# Mutating a nanobody against a RimP C-terminal domain-containing protein

The target is the ribosome maturation factor RimP C-terminal domain-containing protein from Aneurinibacillus migulanus.

Target sequence: MGFKKAHMNRMSSVFQSHIGKNVKIKTKDRKIHEGYIEKIDNENVYVAVPRTKKAEKKIKTNGNRFRRRHFTSTVVPLTSIGAFWLD

Starting nanobody sequence: QVQLQESGGGLVQAGGSLRLSCAASEHSSRIHTMGWFRQAPGKEREFVAAIFWDDGSTYYADSVKGRFTISRDNAKRTQYLQMSSLKPEDTAVYYCAASRAVIDPSSSEEYDYWGQGTQVTVSS

Modelled complex:
Amino acid sequence: MGFKKAHMNRMSSVFQSHIGKNVKIKTKDRKIHEGYIEKIDNENVYVAVPRTKKAEKKIKTNGNRFRRRHFTSTVVPLTSIGAFWLD
Amino acid sequence: QVQLQESGGGLVQAGGSLRLSCAASEHSSRIHTMGWFRQAPGKEREFVAAIFWDDGSTYYADSVKGRFTISRDNAKRTQYLQMSSLKPEDTAVYYCAASRAVIDPSSSEEYDYWGQGTQVTVSS
């Protein structure tokens, strides 16, 4: 049985339906990534981490436009994710 | 603090059925994943079934697929495990577990809250 594959498929579906929303991700090595779901592909979720509180406000006002000068993009491999929480 | 209370365990003949229930304390509503694990004497605890609270998606260990059904009642904050076609090898203490996160449901270390367990004994 492919529990790992089924779990990855579920994560992909959840991330895809929550693009632009807050996420907190704990990886299996216990590192925390907190920010906004920017995009996802077959291997990774991309988390936009606001550089300042002004950038956080821009997401709420201007939608999902993650301009590089206001955000740092963090790449989190789906296989590395142990747990995640949505807003 | 979320508290989990299992019920519904007991003695049943092989081929029989039982329904386990797990109620969560009513003051906490942030649970996203609920599951069942079981442990027989001398064995490691193993995953049985889980349900994702957001969309109701279910997951089953291969050993119970087609025989067990997990379900939920959001209003009562209760999950159920309907066990059918029970076999002597299903004999174990069954534990309810819960997490506030989206997790790999088979990974017991990712569950934050655990019940005390309920004994299921299947006689041949």
């Amino acid at each position: 049985m492919g529990f790992k594959k089924a779990h990855m498929n579920r994560m992909s579906s959840v991330f895809q339906s929550h693009i632009g929303k807050n996420v907190k991700i704990k990886t299996k090595d216990r590192k925390i990534h907190e920010g906004y779901i920017e995009k996802i592909d077959n291997e990774n979720v991309y988390v936009a981490v606001p550089r300042t509180k002004k950038a956080e406000k821009k997401i709420k006002t201007n939608g999902n436009r993650f301009r590089r000068r206001h955000f740092t993009s963090t790449v989190v491999p789906l296989t590395s994710i142990g747990a995640f929480w949505l807003d | 603090q979320v508290q989990l209370q299992e019920s519904g365990g007991g003695l049943v003949q092989a081929g029989g059925s039982l329904r386990l229930s797990c109620a969560a304390s009513e003051h906490s509503s942030r649970i996203h994943t609920m599951g069942w694990f079981r442990q027989a004497p001398g064995k490691e605890r193993e995953f049985v079934a889980a349900i994702f609270w957001d969309d109701g998606s279910t997951y089953y260990a291969d050993s119970v697929k087609g025989r067990f059904t997990i379900s939920r009642d959001n209003a009562k904050r209760t999950q159920y495990l309907q066990m059918s076609s029970l076999k002597p090898e299903d004999t174990a203490v069954y534990y309810c577990a819960a997490s506030r996160a989206v997790i790999d449901p088979s990974s017991s270390e990712e569950y934050d809250y655990w019940g005390q367990g309920t004994q299921v004994t299947v006689s041949s």

Every statement about binding here comes from a computed score for a predicted interface, so neither structures nor outcomes are measured.

1. The starting nanobody, numbered sequentially along its chain, is the first template, meaning the best design so far. The mutation P105->D replaces a CDR3 proline that only grazes target H7. Predicted affinity falls sharply, and the variant cannot be placed on the target with confidence. So faint a contact hardly explains the loss. Proline restricts the backbone, so it may be holding the loop in shape, and it stays in the template.

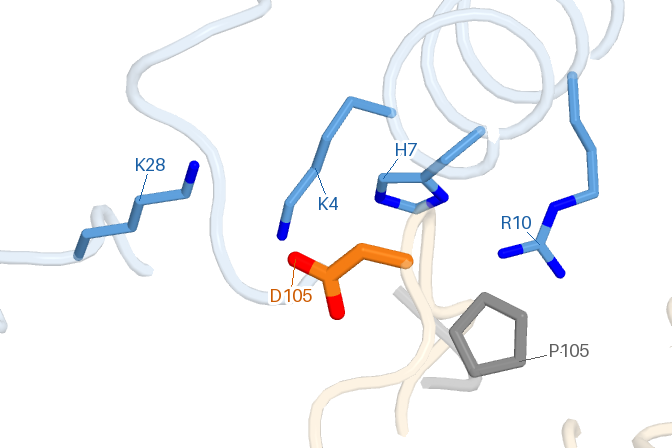
P105->D is laid onto the template's pose near target K4, H7, R10 and K28, with the old side chain gray, the new one orange and target residues blue. Dashes in these pictures mark polar contacts in a single prediction; only those that persist from model to model count as bonds in the text.

2. V102->W enlarges a CDR3 valine that rests against target F84 and forms a backbone-to-backbone hydrogen bond with it. The variant is inferior by the score, so V102 is retained. The tryptophan preserves both interactions and also reaches target V14 and L86, while binder Y59 gains contact with target F3. These contacts do not explain the decline, though fitting such a large ring may carry a cost in strain.

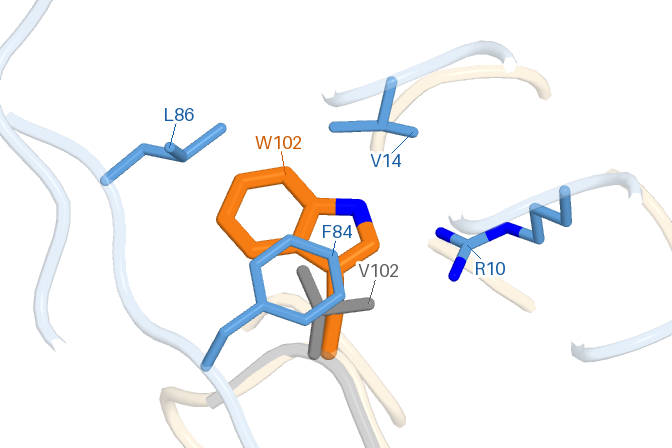
V102->W is shown with target R10, V14, F84 and L86.

3. This variant combines F52->M in CDR2 with R100->S in CDR3. The phenylalanine only brushes target R10, and the arginine is similarly marginal at target W85. Together the mutations are predicted to boost binding, and both enter the template. M52 now lies against target R10, and S100 hydrogen-bonds to target W85. Binder Y59 picks up target F3 and binder A101 picks up target A83, although binder E110 loses its salt bridge to target K26. A flexible methionine and a compact serine may each fit more closely than their predecessors, but neither can be credited alone.

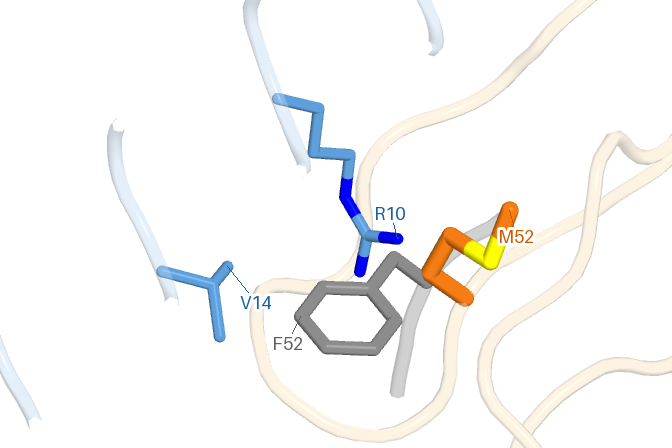
F52->M is shown beside target R10 and V14.

4. D104->E and S106->T each add a carbon to a CDR3 side chain. In the template, D104 forms a salt bridge with target K4, lies against target H7 and hydrogen-bonds to it through the binder backbone, while S106 contacts target F3. Predicted affinity is essentially unchanged, and the template stays as it is. E104 keeps the interactions with H7 but lacks the bridge to K4, and T106 still meets F3. Binder E110 regains its bridge to target K26, so one charge pair may be compensating for another.

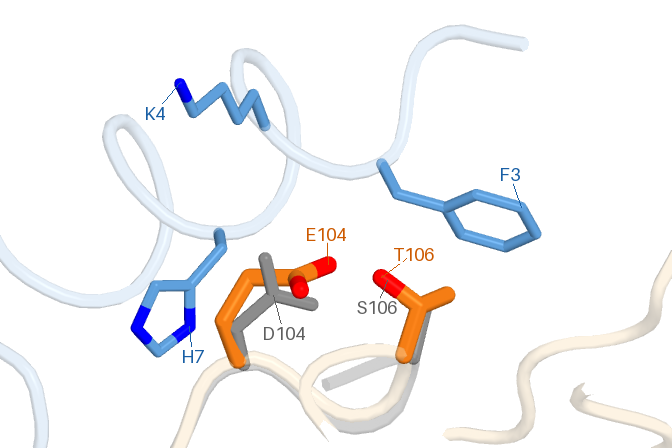
D104->E and S106->T are shown with target F3, K4 and H7.

5. I103->V shortens a CDR3 residue that sits against target A83 and whose backbone hydrogen-bonds to target H7. The mutation is expected to reduce affinity and is not kept. Valine makes the same interactions, so the contacts offer no direct explanation. Isoleucine's extra carbon may simply fill the space beside A83 more completely.

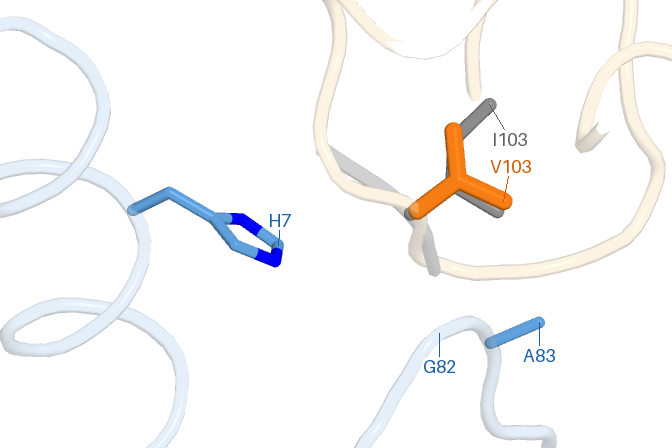
I103->V is shown with target H7, G82 and A83.

6. A101->K puts a long, positively charged side chain in place of a CDR3 alanine that touches target A83 and W85. By the score, this variant is far inferior to the template, and no reliable binding arrangement emerges. The space that holds a methyl group probably cannot accommodate lysine, whose charge is also costly to shield from water. Alanine stays.

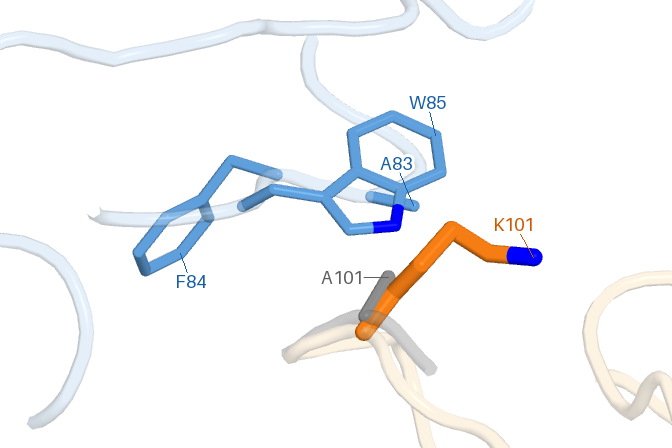
A101->K is shown with target A83, F84 and W85.

7. D104->Y exchanges the CDR3 aspartate, with its salt bridge to target K4 and its contacts with target H7, for an aromatic residue. Predicted affinity rises, and the variant becomes the template. The tyrosine lies against F3, K4 and H7 on the target's N-terminal helix and hydrogen-bonds to the backbone of F3 and K4. Binder P105 now meets target F3 and binder E110 recovers its bridge to target K26, while binder I103 loses its backbone hydrogen bond to target H7. Covering the helix with a ring that also carries a hydrogen-bonding group appears to be worth more than the original charge pair.

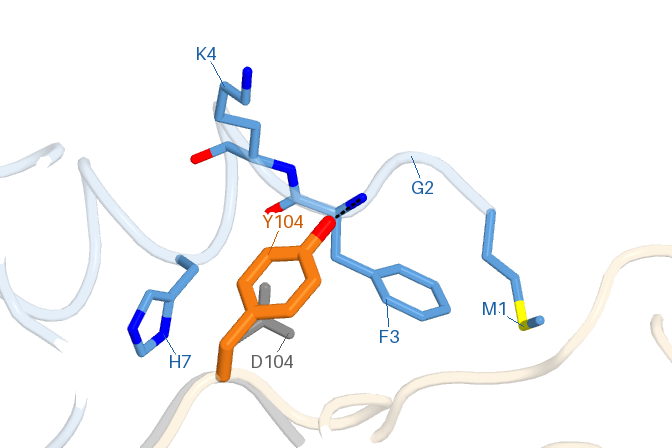
D104->Y is shown with target M1, G2, F3, K4 and H7.

8. T33->A trims a CDR1 threonine that has no persistent contact with the target. The mutation is expected to enhance affinity and is carried forward. Alanine does not engage the target either, but the hydrogen bond from the backbone of binder I103 to target H7 returns. The benefit is presumably indirect, perhaps because a smaller side chain lets CDR3 settle more favorably. A residue can thus influence an interface without being part of it.

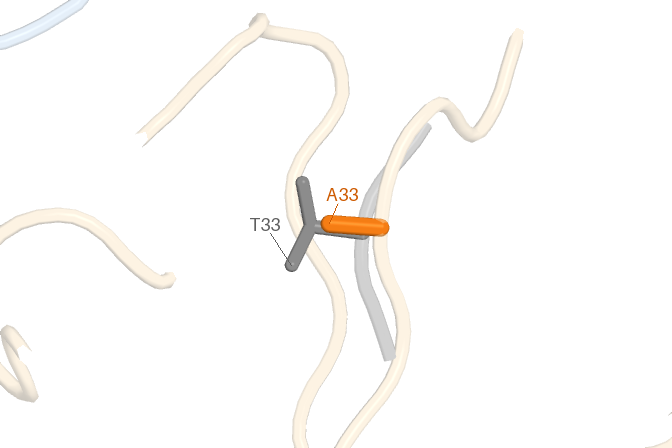
T33->A is shown with no target residue near enough to draw.

9. P105->L substitutes a larger hydrophobic side chain for the CDR3 proline, which now rests against target F3. It is predicted to diminish binding greatly, leaving no trustworthy model of the complex, and the proline is kept. Both a charged and a nonpolar replacement have now fared badly at this position. That pattern suggests the loop depends on proline's compact ring and constrained backbone, which hydrophobicity alone cannot replace.

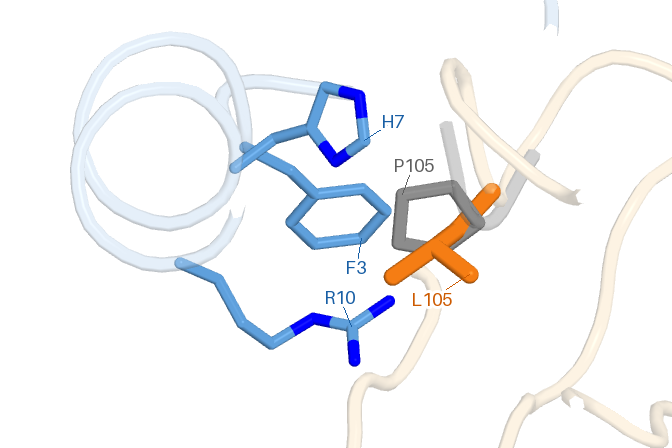
P105->L is laid onto the template's pose near target F3, H7 and R10.

10. M52->H is paired with Y104->E. In the template, M52 of CDR2 contacts target R10, while Y104 of CDR3 covers target F3, K4 and H7 and hydrogen-bonds to the F3 backbone. Predicted affinity falls, and neither mutation is adopted. H52 stays against R10 and adds a hydrogen bond to it, and the backbone of binder S100 gains one to target W85. E104, however, engages only H7, through packing and a backbone hydrogen bond. Losing the tyrosine's wider coverage is a plausible cause, in line with variant 7, although the histidine's own effect is not isolated.

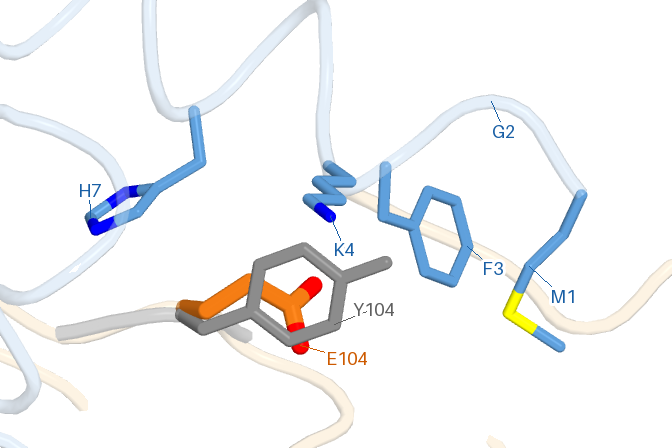
Y104->E is shown with target M1, G2, F3, K4 and H7.

11. S107->A removes the hydroxyl from a CDR3 serine that makes no lasting contact with the target. The variant is about level with the template by the score, so serine remains. Alanine also stays clear of the target, which suggests that the hydroxyl matters little to either the interface or the shape of the loop.

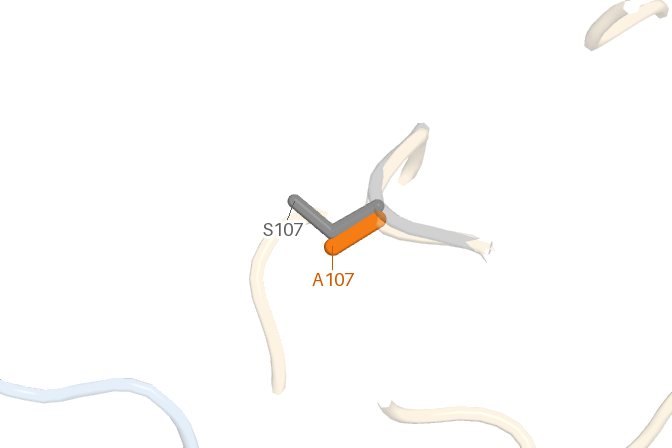
S107->A is shown with no target residue within drawing range.

12. Y59->V in CDR2 and Y104->S in CDR3 replace two tyrosines with smaller residues. Both rings touch target F3, and Y104 also bonds to its backbone and contacts target K4 and H7. The pair is expected to reduce affinity severely and is discarded. The prediction finds no dependable placement for the nanobody. Removing both rings may leave F3 poorly covered, but the loss cannot be divided between the mutations.

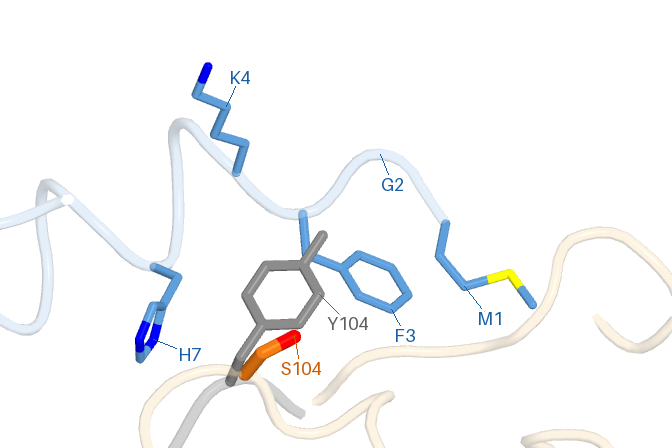
Y104->S is laid onto the template's pose near target M1, G2, F3, K4 and H7.

13. S57->E accompanies Y104->N. The CDR2 serine is just within reach of target R10, and the CDR3 tyrosine spans target F3, K4 and H7. Predicted affinity drops steeply, so the template is unchanged. The modelled complex is too uncertain to show whether glutamate pairs with R10. Asparagine can form hydrogen bonds but lacks tyrosine's broad surface, which may account for part of the drop. The larger, charged residue at binder position 57 could also contribute.

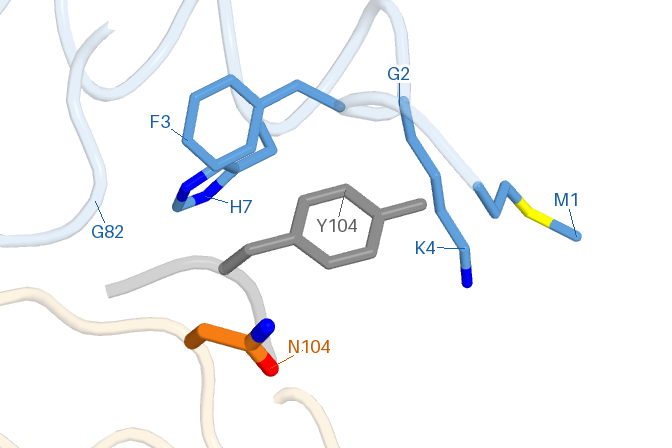
Y104->N is shown with target M1, G2, F3, K4, H7 and G82.

14. S57->L and Y59->H both alter CDR2, where the serine skims target R10 and the tyrosine leans on target F3. This combination is markedly inferior by the score and is set aside. L57 finds no stable partner on the target, while H59 still meets F3. The effects extend into CDR3: Y104 loses its hydrogen bond to the backbone of target F3, P105 loses contact with that same residue, and E110 leaves target G82. One or both mutations may shift the way the nanobody sits, disturbing contacts made by another loop.

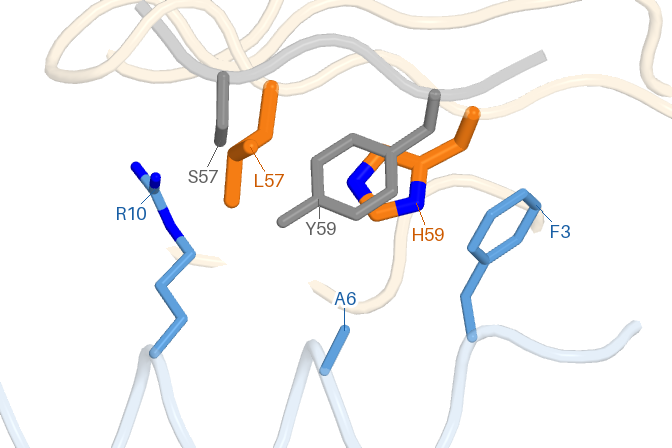
S57->L and Y59->H are shown with target F3, A6 and R10.

15. E110->W replaces a CDR3 glutamate that forms a salt bridge with target K26 and touches target G82. Predicted affinity holds roughly steady, and the template keeps its glutamate. Tryptophan gives up the charge pair but lies against target K26, G82 and A83. Lysine has a nonpolar stem as well as a charged tip, so it can partner either residue, and the added packing seems to offset the lost bridge.

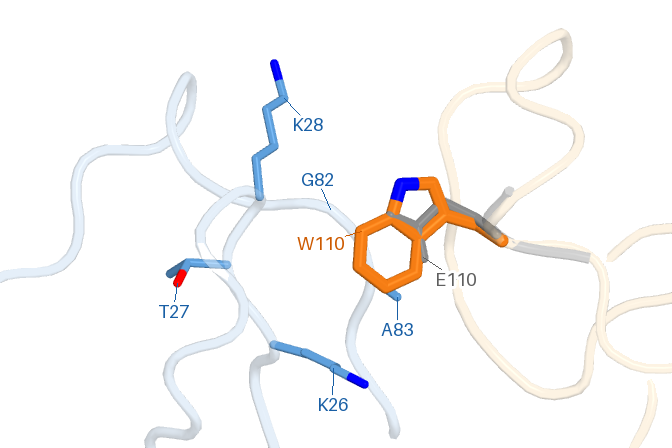
E110->W is shown with target K26, T27, K28, G82 and A83.

16. M52->N places a shorter, polar side chain where the CDR2 methionine lies against target R10. The mutation is predicted to diminish binding substantially, and no convincing complex is obtained, so methionine stays. Asparagine may lack the reach and surface needed to lie along an arginine. Phenylalanine, methionine and histidine are all larger, and each allows a defined complex at this position, so size may matter as much as polarity.

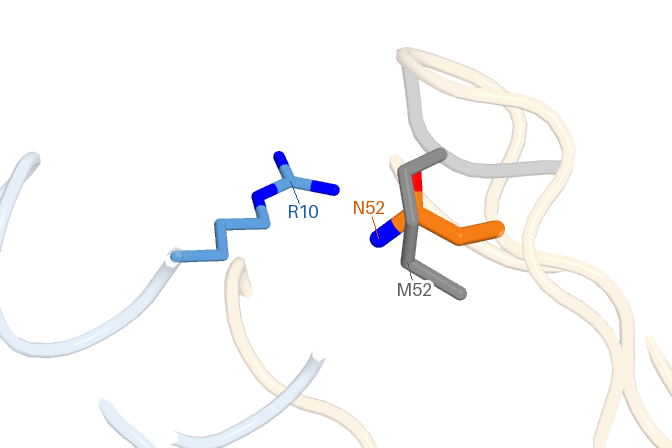
M52->N is shown beside target R10.

17. A101->G and Y104->D change two CDR3 residues. The alanine rests on target W85, and the tyrosine contacts target F3, K4 and H7 while bonding to the F3 backbone. Predicted affinity falls, and the variant is not adopted. G101 makes only glancing contact with target F84 and W85. D104 retains just H7, through packing and a backbone hydrogen bond, and binder P105 loses target F3. Reversing the mutation of variant 7 probably contributes, and removing alanine's methyl group may add to the cost, though glycine is not tested alone.

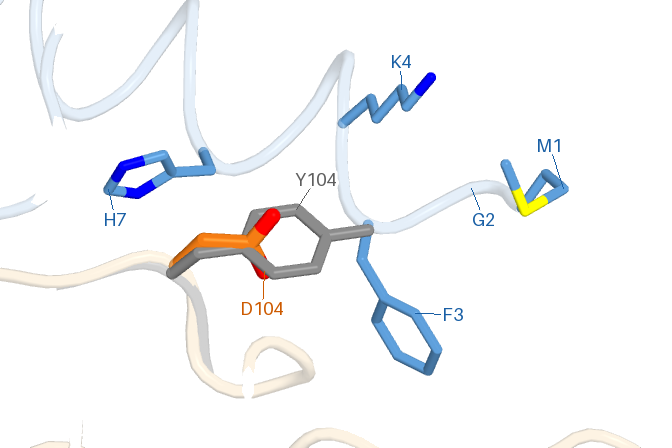
Y104->D is shown with target M1, G2, F3, K4 and H7.

The best design overall is variant 8, which carries T33->A, F52->M, R100->S and D104->Y. Its predicted affinity is far above that of the starting nanobody, and its interface is modelled with confidence.

Final sequence: QVQLQESGGGLVQAGGSLRLSCAASEHSSRIHAMGWFRQAPGKEREFVAAIMWDDGSTYYADSVKGRFTISRDNAKRTQYLQMSSLKPEDTAVYYCAASSAVIYPSSSEEYDYWGQGTQVTVSS

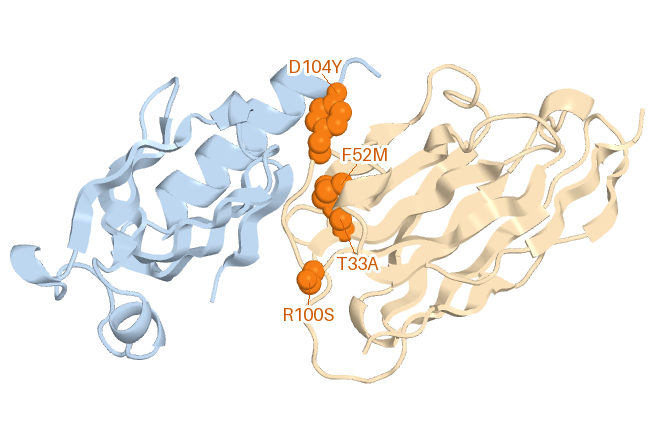
The whole final complex is shown with the target pale blue, the binder pale orange and the side chains that differ from the start as orange spheres.

The predictions favor a binder that covers both the target's N-terminal helix and its strand from G82 to L86. On the helix, target F3 is surrounded by binder F47 from the framework, Y59 from CDR2, and Y104, P105 and S106 from CDR3. Tyrosine is the preferred residue among those tried at 104, where it supplies a broad ring and a hydrogen bond to the target backbone. Proline is favored at 105, probably for loop shape. Farther along the helix, target R10 pairs with binder D54 and appears to suit a long packing partner such as methionine at 52.

Along the strand, the predictions favor a close fit from modestly sized binder residues: serine at 100 to hydrogen-bond with target W85, alanine at 101 to rest against it, valine at 102 to pair backbones with target F84, and isoleucine at 103 to meet target A83. Binder R30 adds a hydrogen bond to the backbone of target L86. Binder position 110 accepts either glutamate or tryptophan beside target K26, and away from the contact surface alanine is preferred to threonine at 33.

For predicted affinity, the binder mutations to avoid are those that put a long charged residue at 101, a bulky ring at 102, a shorter side chain at 103 or a small polar one at 52, along with those that remove Y104 or P105. Keeping S57 and Y59 is also prudent, although the evidence for them comes only from paired mutations.